The starting design was a 120-residue nanobody, modelled against the helices of a TfoX C-terminal domain-containing protein from Saccharospirillum.

Target sequence: MLIKKLKGLGPKSAQMLLSIGIRSREDLERIGPVRAYALLQQEQPATTSLNLLYAMVGALENRHWASITHEEKARLLMELESYKELNSVLKDSDPDAQL

Starting nanobody: DVQLVESGGGLVQAGGSLGLSCAASGTIYRVNLMGWYRQAPGKQREMVATSVSSGRTNYADSAKGRFTISRDNAKNTVYLQMNSLKPEDTAVYYCNYVEQDRSRNFGSYWGQGTQVTVSS

Folding the sequences together gives this model.
Amino acid sequence: MLIKKLKGLGPKSAQMLLSIGIRSREDLERIGPVRAYALLQQEQPATTSLNLLYAMVGALENRHWASITHEEKARLLMELESYKELNSVLKDSDPDAQL
Amino acid sequence: DVQLVESGGGLVQAGGSLGLSCAASGTIYRVNLMGWYRQAPGKQREMVATSVSSGRTNYADSAKGRFTISRDNAKNTVYLQMNSLKPEDTAVYYCNYVEQDRSRNFGSYWGQGTQVTVSS
């Protein structure tokens, strides 16, 4: 399914996501909203807001972004911080290593 | 996919101690982050302690000096030793596992939680 067809995402969001290689719902599910947001924030900081993170989560769950609860937002922000911490460690080691 | 099994919660007197454990199973990546989070009734979930598989740890101010996170990488298990417990430590404690796979995809998994109740 095309990104612009998802609930709460439109042509502007689709263009932003395309710039980081996300063309479809399937791409967004695979990469995940947290990583997608982190990549966009790094590449397009002036146009990337937390509302886009919530919109991506809502789109994958077929929910209006305004229905994302305060608790869910807090959890997403915690996951974003964990992603950043893990990503910094991966830059210092072999990212393909698996136990 | 990763499955998490938490254990060790229960009822304890103020000033007492509890140890929590969380075992991760499934496809486990060598570089991962595991952590403990808690949620008291009517409050937002908050970080308690995190441990990167390479050894780096982080603690919330409320846990520092009283709680110790440790891990056994061979068992993919993280532990939280909680000492000098206070009634305000009463919460459901959740385990979280995060990873970035070979294709740089981010994964985040949560346990079902274990109740810790500290009575005065």

All structures and effects described here came from computation, not from experiment. Residues are numbered sequentially along each chain, without an antibody scheme.

The nanobody used its framework as well as its loops. Framework residues Tyr37, Gln44, Arg45 and Trp110 lay along the target from His70 to Ser82. In CDR3, Phe106 rested against target Val34, Glu79 and Tyr83, while Gln100 met target Leu90. CDR2 supplied a salt bridge from Arg56 to target Glu85, and CDR1 reached the target's C-terminal tail. Each step made swaps in the best design so far, called the template.

## Step 1: CDR1 and CDR3

With p.Ile28Trp + p.Val31Ala + p.Arg104Tyr + p.Phe106Tyr, predicted affinity for the target worsened. Binder Val31 had leaned on target Leu90, and binder Arg104 and Phe106 had engaged the patch around target Val34 and Arg35. The variant could not be placed reliably, so no single swap could be blamed.

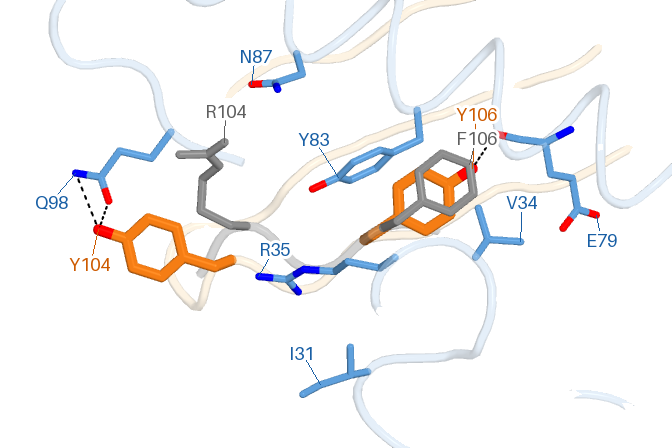
Binder swaps p.Phe106Tyr and p.Arg104Tyr, with old side chains in gray, new ones in orange, and target residues including Val34, Arg35 and Tyr83 in blue. Only one of the repeated predictions is pictured each time, with dashes for its possible hydrogen bonds; the text counts only contacts that most of the models share.

## Step 2: Position 105

There was reason to expect that p.Asn105Tyr made binding weaker. The binder's small, polar asparagine had rested against target Arg30. A rigid aromatic ring may have fitted poorly there, though no dependable pose emerged to show it.

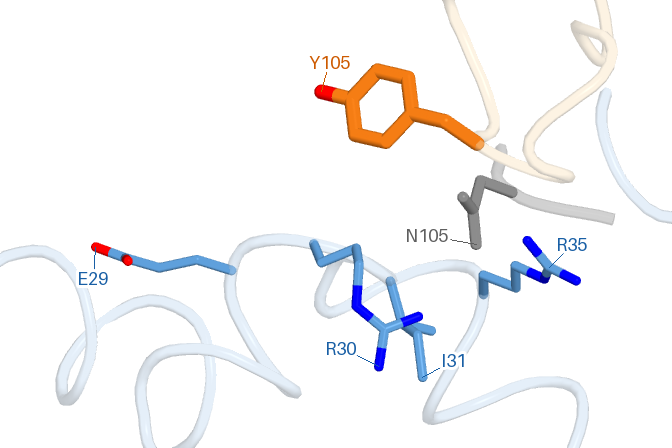
Binder swap p.Asn105Tyr beside target Glu29, Arg30, Ile31 and Arg35.

## Step 3: Positions 32 and 56

Once the binder acquired p.Asn32Leu + p.Arg56Gly, the complex was predicted to be far less stable. Binder Asn32 had only grazed target Leu86, whereas Arg56 had paired with target Glu85. Glycine cannot form that salt bridge, a plausible cause, although the swaps came together and the new pose was uncertain.

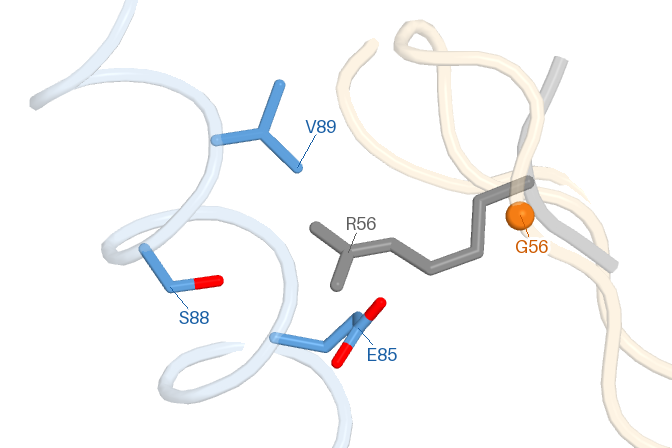
Binder swap p.Arg56Gly, laid onto the template's pose, with target Glu85, Ser88 and Val89.

## Step 4: Two arginines and their neighbours

The p.Tyr29Gln + p.Arg30Leu + p.Arg104Asp + p.Asn105Gln variant was predicted to bind worse. Binder Tyr29 and Arg30 had touched the target's tail, and positions 104 and 105 had met target Arg35 and Arg30. Losing positive charge near the acidic tail may have hurt, but the model gave no trustworthy arrangement.

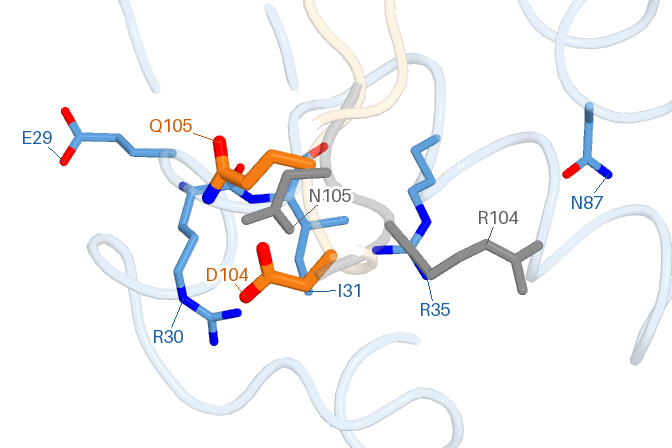
Binder swaps p.Arg104Asp and p.Asn105Gln, laid onto the template's pose, with target Arg30 and Arg35.

## Step 5: CDR2 and CDR3

With p.Ser54Arg + p.Val98Ile + p.Arg104Lys + p.Asn105Arg, predicted affinity was roughly maintained. The new binder residues largely repeated the old roles: Ile98 met target Ser82, Lys104 kept the backbone hydrogen bond to target Arg35, and Arg105 lay against target Arg30. Binder Arg54 found no lasting partner. The starting design remained the template.

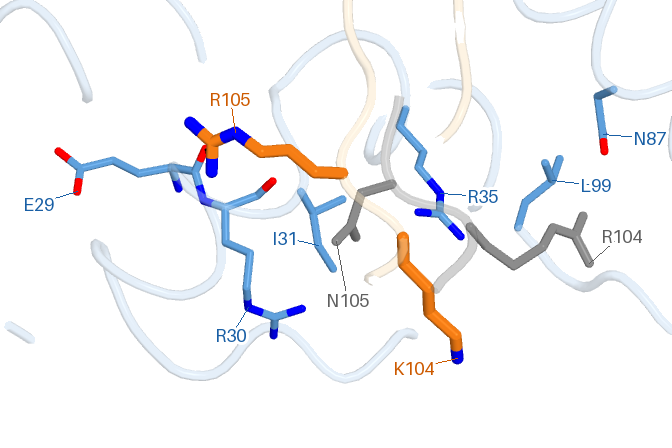
Binder swaps p.Arg104Lys and p.Asn105Arg near target Arg30, Arg35 and Leu99.

## Step 6: Position 28

The swap p.Ile28Leu was expected to weaken binding. Binder Ile28 had merely brushed target Gln98 and Leu99, and the leucine variant had no reliable pose. Such marginal contacts did not explain the loss.

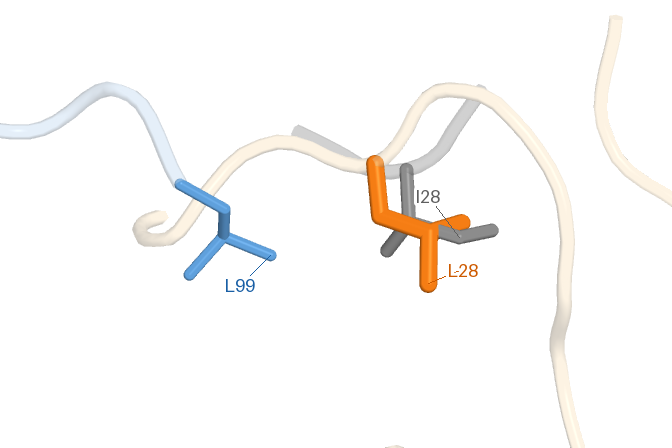
Binder swap p.Ile28Leu beside target Leu99.

## Step 7: Position 106

With p.Phe106Pro in the binder, the modelled complex was far less stable. The phenyl ring had bridged target Val34 and the helix bearing Glu79 and Tyr83. Proline lacks that broad surface and constrains the backbone, either of which could explain why no convincing pose remained.

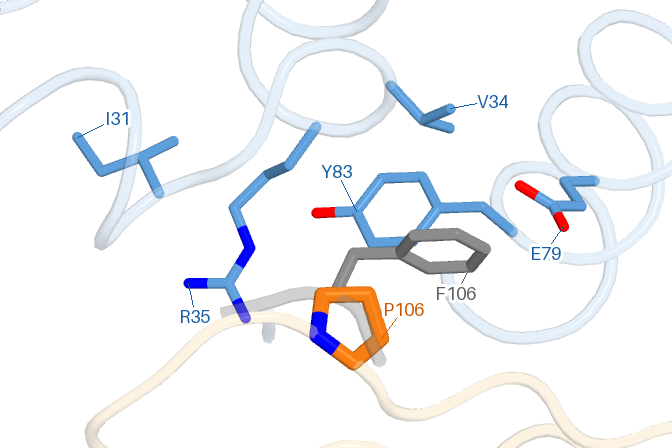
Binder swap p.Phe106Pro with target Val34, Glu79 and Tyr83.

## Step 8: Positions 98 and 104

The p.Val98Ala + p.Arg104Tyr variant was predicted to bind better and became the template. Binder Arg104 had held a positive charge close to target Arg35. Tyrosine removed that charge, kept the backbone hydrogen bond and reached target Leu90. The smaller Ala98 made only light contact with target Ser82 and Leu86.

Elsewhere, binder Leu33, Arg45 and Gln100 gained contact with target Leu86, Arg75 and Tyr83 respectively, while the losses included binder Tyr37's hydrogen bond to target Ser82. Less repulsion and closer seating on the helix may both have contributed.

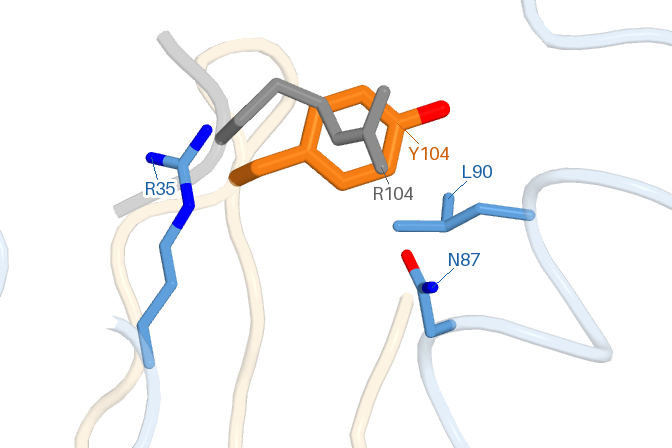
Binder swap p.Arg104Tyr among target Arg35, Asn87 and Leu90.

## Step 9: All three loops

With p.Val31Glu + p.Leu33Thr + p.Ser54Gly + p.Glu99Leu, predicted affinity worsened sharply. Binder Val31 had covered target Leu90, and Leu33 had covered target Glu85 and Leu86. Charged or polar replacements probably suited these leucines poorly, an inference left untested by the uncertain pose.

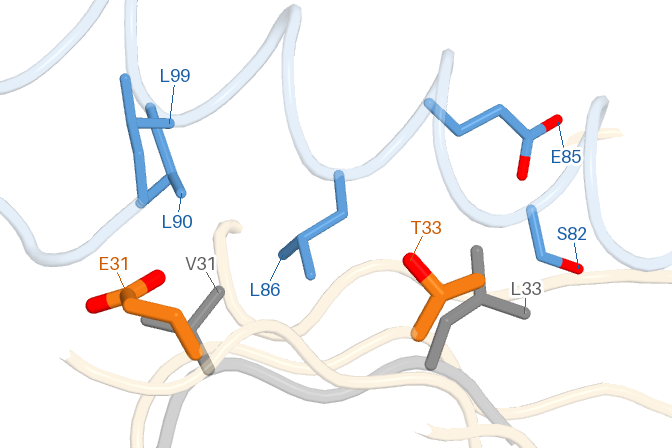
Binder swaps p.Val31Glu and p.Leu33Thr with target Glu85, Leu86 and Leu90.

## Step 10: Positions 52 and 104

There was reason to expect much weaker binding from p.Val52Tyr + p.Tyr104Thr. Binder Val52 had fitted against target Glu85 and Val89, where tyrosine may have been too bulky. Threonine also replaced the ring that had met target Leu90. The variant was not placed with confidence, and the two effects could not be separated.

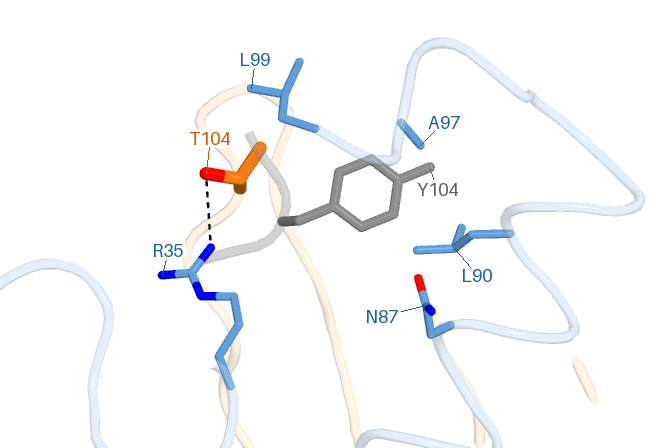
Binder swap p.Tyr104Thr near target Arg35, Leu90 and Ala97.

## Step 11: Charges across the loops

Once the binder acquired p.Arg30Gly + p.Ser54Asp + p.Arg56Tyr + p.Asp101Tyr, the complex was predicted to be much less stable. Of the replaced binder residues, only Arg56 had made a firm contact, its salt bridge to target Glu85. Removing it while adding an acid nearby may have made CDR2 repel that helix, though no clear pose was found.

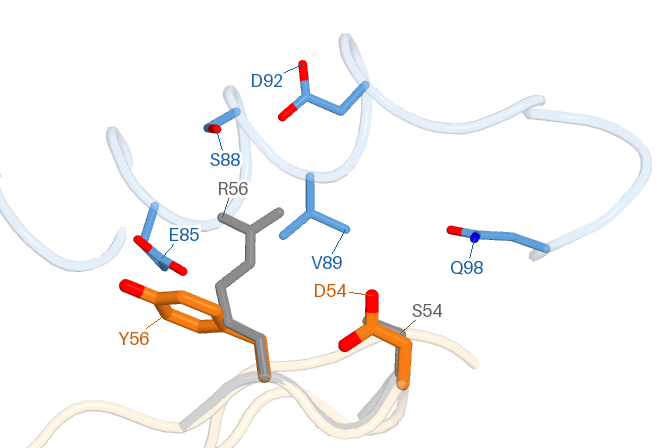
Binder swaps p.Arg56Tyr and p.Ser54Asp, laid onto the template's pose, with target Glu85, Val89 and Asp92.

## Step 12: Aromatic side chains

The p.Leu33Phe + p.Asp101Thr + p.Arg102Tyr + p.Phe106Thr variant was computed to bind far worse. In the template, binder Phe106 spanned target Val34, Glu79, Ser82, Tyr83 and Leu86, and binder Leu33 also met Leu86. Threonine could hardly fill the ring's space, and Phe33 may have crowded the helix. The new geometry remained unresolved.

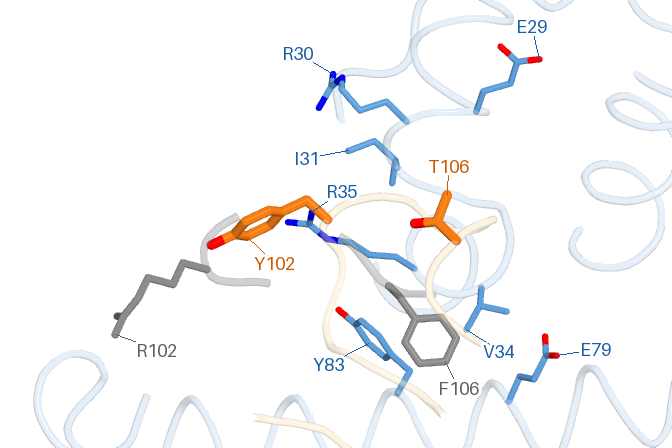
Binder swaps p.Arg102Tyr and p.Phe106Thr, laid onto the template's pose, with target Val34, Arg35 and Tyr83.

## Step 13: Positions 29, 33, 99 and 100

With p.Tyr29Ser + p.Leu33Pro + p.Glu99Gln + p.Gln100Leu, predicted affinity fell steeply. Binder Leu33 and Gln100 had both touched target Leu86, and Gln100 had hydrogen-bonded to target Asn87. Proline may have distorted the backbone at the end of CDR1, but without a credible pose this remained conjecture.

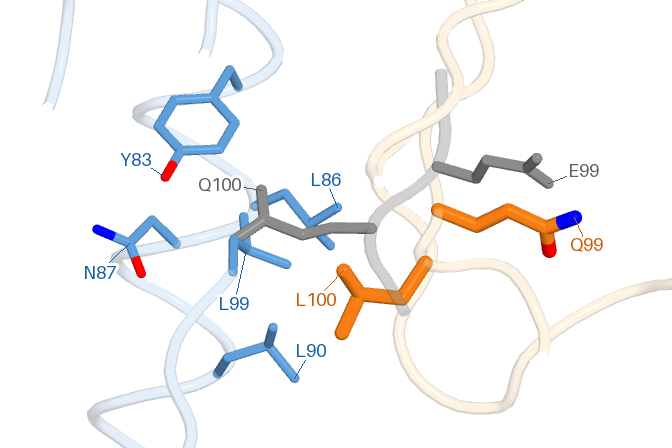
Binder swaps p.Gln100Leu and p.Glu99Gln with target Tyr83, Leu86, Asn87 and Leu90.

## Step 14: Position 52 and CDR3

The combination p.Val52Ile + p.Tyr104Phe + p.Phe106Leu + p.Ser108Asp was expected to make binding neither clearly stronger nor weaker. The nanobody, however, sat differently. Its Ile52 moved to target Leu77, Met78 and Glu81, its Phe104 took over target Tyr83 and Leu86, and its Leu106 retained only target Glu79. Binder Asp108 formed a salt bridge with target Arg75. The new contacts apparently offset those lost, and the template was kept.

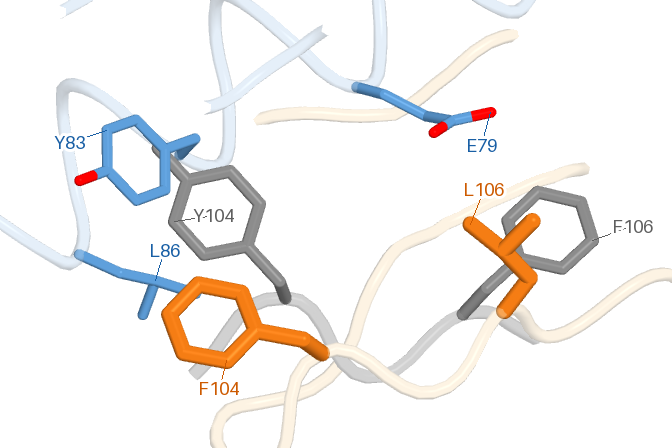
Binder swaps p.Tyr104Phe and p.Phe106Leu, with the old binder laid onto the new pose, beside target Glu79, Tyr83 and Leu86.

## Step 15: Position 100

Once the binder acquired p.Gln100Ile, the modelled complex was more stable, and this design became the template. Glutamine had lain among target Tyr83, Leu86 and Leu90 while hydrogen-bonding to Asn87. Isoleucine gave up the bond but nestled against the same residues. In so nonpolar a setting, burying hydrocarbon was probably worth more than satisfying an amide.

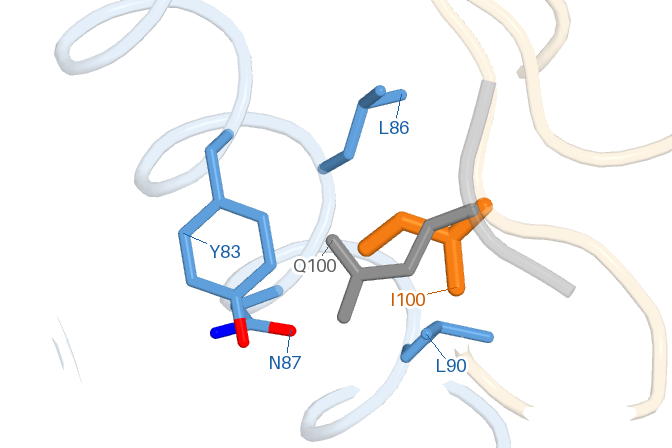
Binder swap p.Gln100Ile among target Tyr83, Leu86, Asn87 and Leu90.

## Step 16: An isomer at position 100

The p.Ile100Leu variant was predicted to bind about as well. Leucine met the same target residues, suggesting that the site responded to hydrophobic bulk more than to branching. It also made Leu100 an unlikely culprit in step 13. The template retained isoleucine.

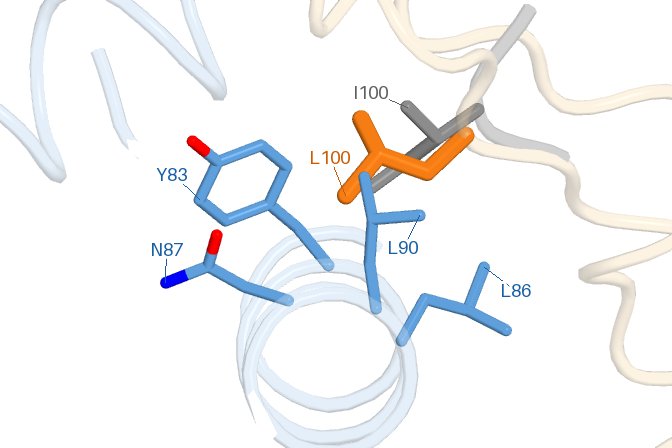
Binder swap p.Ile100Leu with target Tyr83, Leu86, Asn87 and Leu90.

## Step 17: Positions 98 and 104 revisited

With p.Ala98Val + p.Tyr104Arg, predicted affinity worsened. This reversal of step 8 preserved the backbone bond to target Arg35 but lost the tyrosine's contacts with target Leu90 and Ala97. Binder Val98 again met target Ser82, while binder Phe106 lost Ser82 and binder Leu33 lost target Leu86. Valine may have propped the surfaces apart, although neither swap was tested alone.

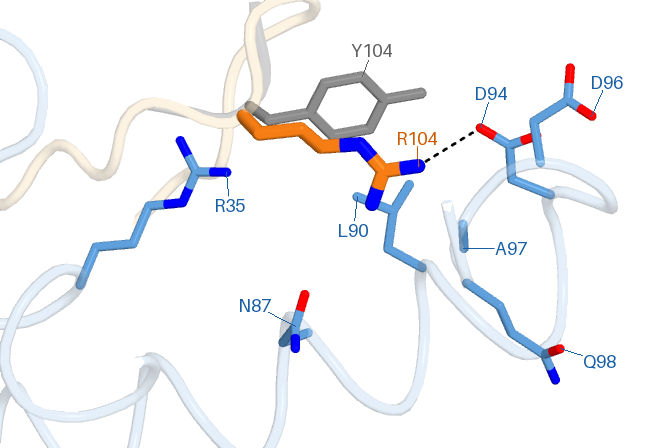
Binder swap p.Tyr104Arg near target Arg35, Leu90 and Ala97.

## Step 18: Along CDR3

There was reason to expect that p.Glu99Met + p.Ser103Asp + p.Asn105Gly + p.Phe106Tyr made binding far weaker. Binder Tyr106 stayed against target Val34 and Tyr83 and hydrogen-bonded to the backbone of target Glu79, while the other new residues made little contact. Binder Arg45 lost its salt bridge to target Glu71, and binder Leu33 and Val52 lost target Glu85 and Val89. Other contacts were gained, however, so the size of the drop was not readily explained.

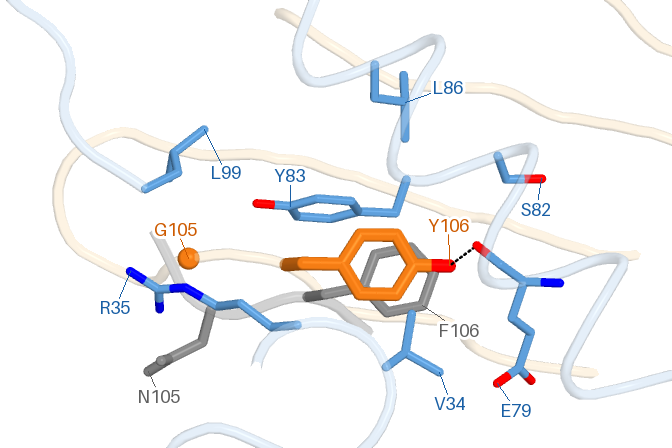
Binder swaps p.Phe106Tyr and p.Asn105Gly with target Val34, Arg35, Glu79 and Tyr83.

## Step 19: Positions 29, 33, 99 and 104

Once the binder acquired p.Tyr29Leu + p.Leu33Ile + p.Glu99Gln + p.Tyr104Gly, the complex was predicted to be more stable, and the swaps were carried forward. Binder Ile33 kept contact with target Leu86, while Leu29 and Gln99 stayed peripheral. Gly104 gave up the ring's contacts but retained the backbone hydrogen bond to target Arg35, and neighbouring Ser103 gained one too. Binder Val31 also reached target Val89. Glycine's flexibility may have let the loop settle around Arg35, though its share of the gain was not isolated.

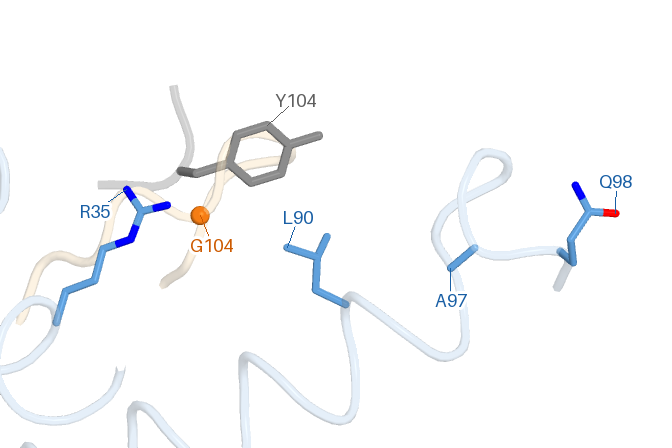
Binder swap p.Tyr104Gly with target Arg35, Leu90, Ala97 and Gln98.

## The resulting design

The design from step 19 was the best overall and was predicted to bind far better than the start. It carried p.Tyr29Leu + p.Leu33Ile + p.Val98Ala + p.Glu99Gln + p.Gln100Ile + p.Arg104Gly, and its interface was modelled with confidence.

Final nanobody: DVQLVESGGGLVQAGGSLGLSCAASGTILRVNIMGWYRQAPGKQREMVATSVSSGRTNYADSAKGRFTISRDNAKNTVYLQMNSLKPEDTAVYYCNYAQIDRSGNFGSYWGQGTQVTVSS

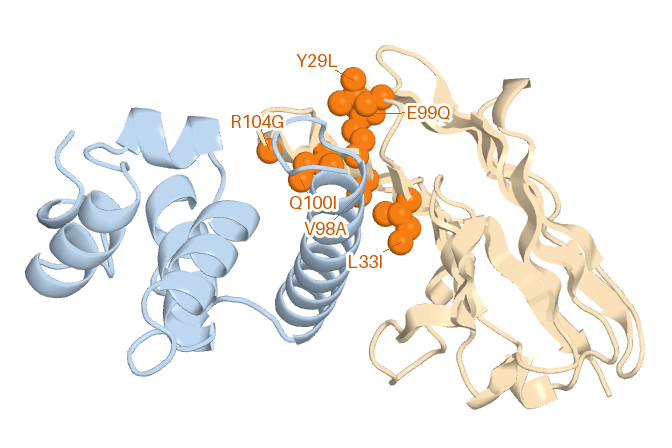
The whole final complex, with the target in pale blue, the binder in pale orange and the side chains that differ from the start as orange spheres.

The predictions favored a binder that covered the target's helical face at Tyr83, Leu86, Val89 and Leu90 with nonpolar side chains. The clearest cases were isoleucine or leucine at binder position 100 and phenylalanine at 106, where leucine was tolerated only in a different pose. Combined swaps also supported valine at 31, leucine or isoleucine at 33 and a small alanine at 98. Target Arg35 was held largely through the CDR3 backbone, so binder position 104 needed no large side chain, and the favored designs left it uncharged.

Around this core, the best design kept salt bridges from binder Arg45, Arg56 and Arg102 to target Glu71, Glu85 and Asp94. Binder Tyr37 and Trp110 covered target Met78, and binder Ser108 and Trp110 hydrogen-bonded to target Glu79. The predictions argued directly against proline at binder position 106, tyrosine at 105 and leucine at 28. Less directly, they argued against removing Arg56 or placing polar residues or proline where CDR1 met the target's leucines.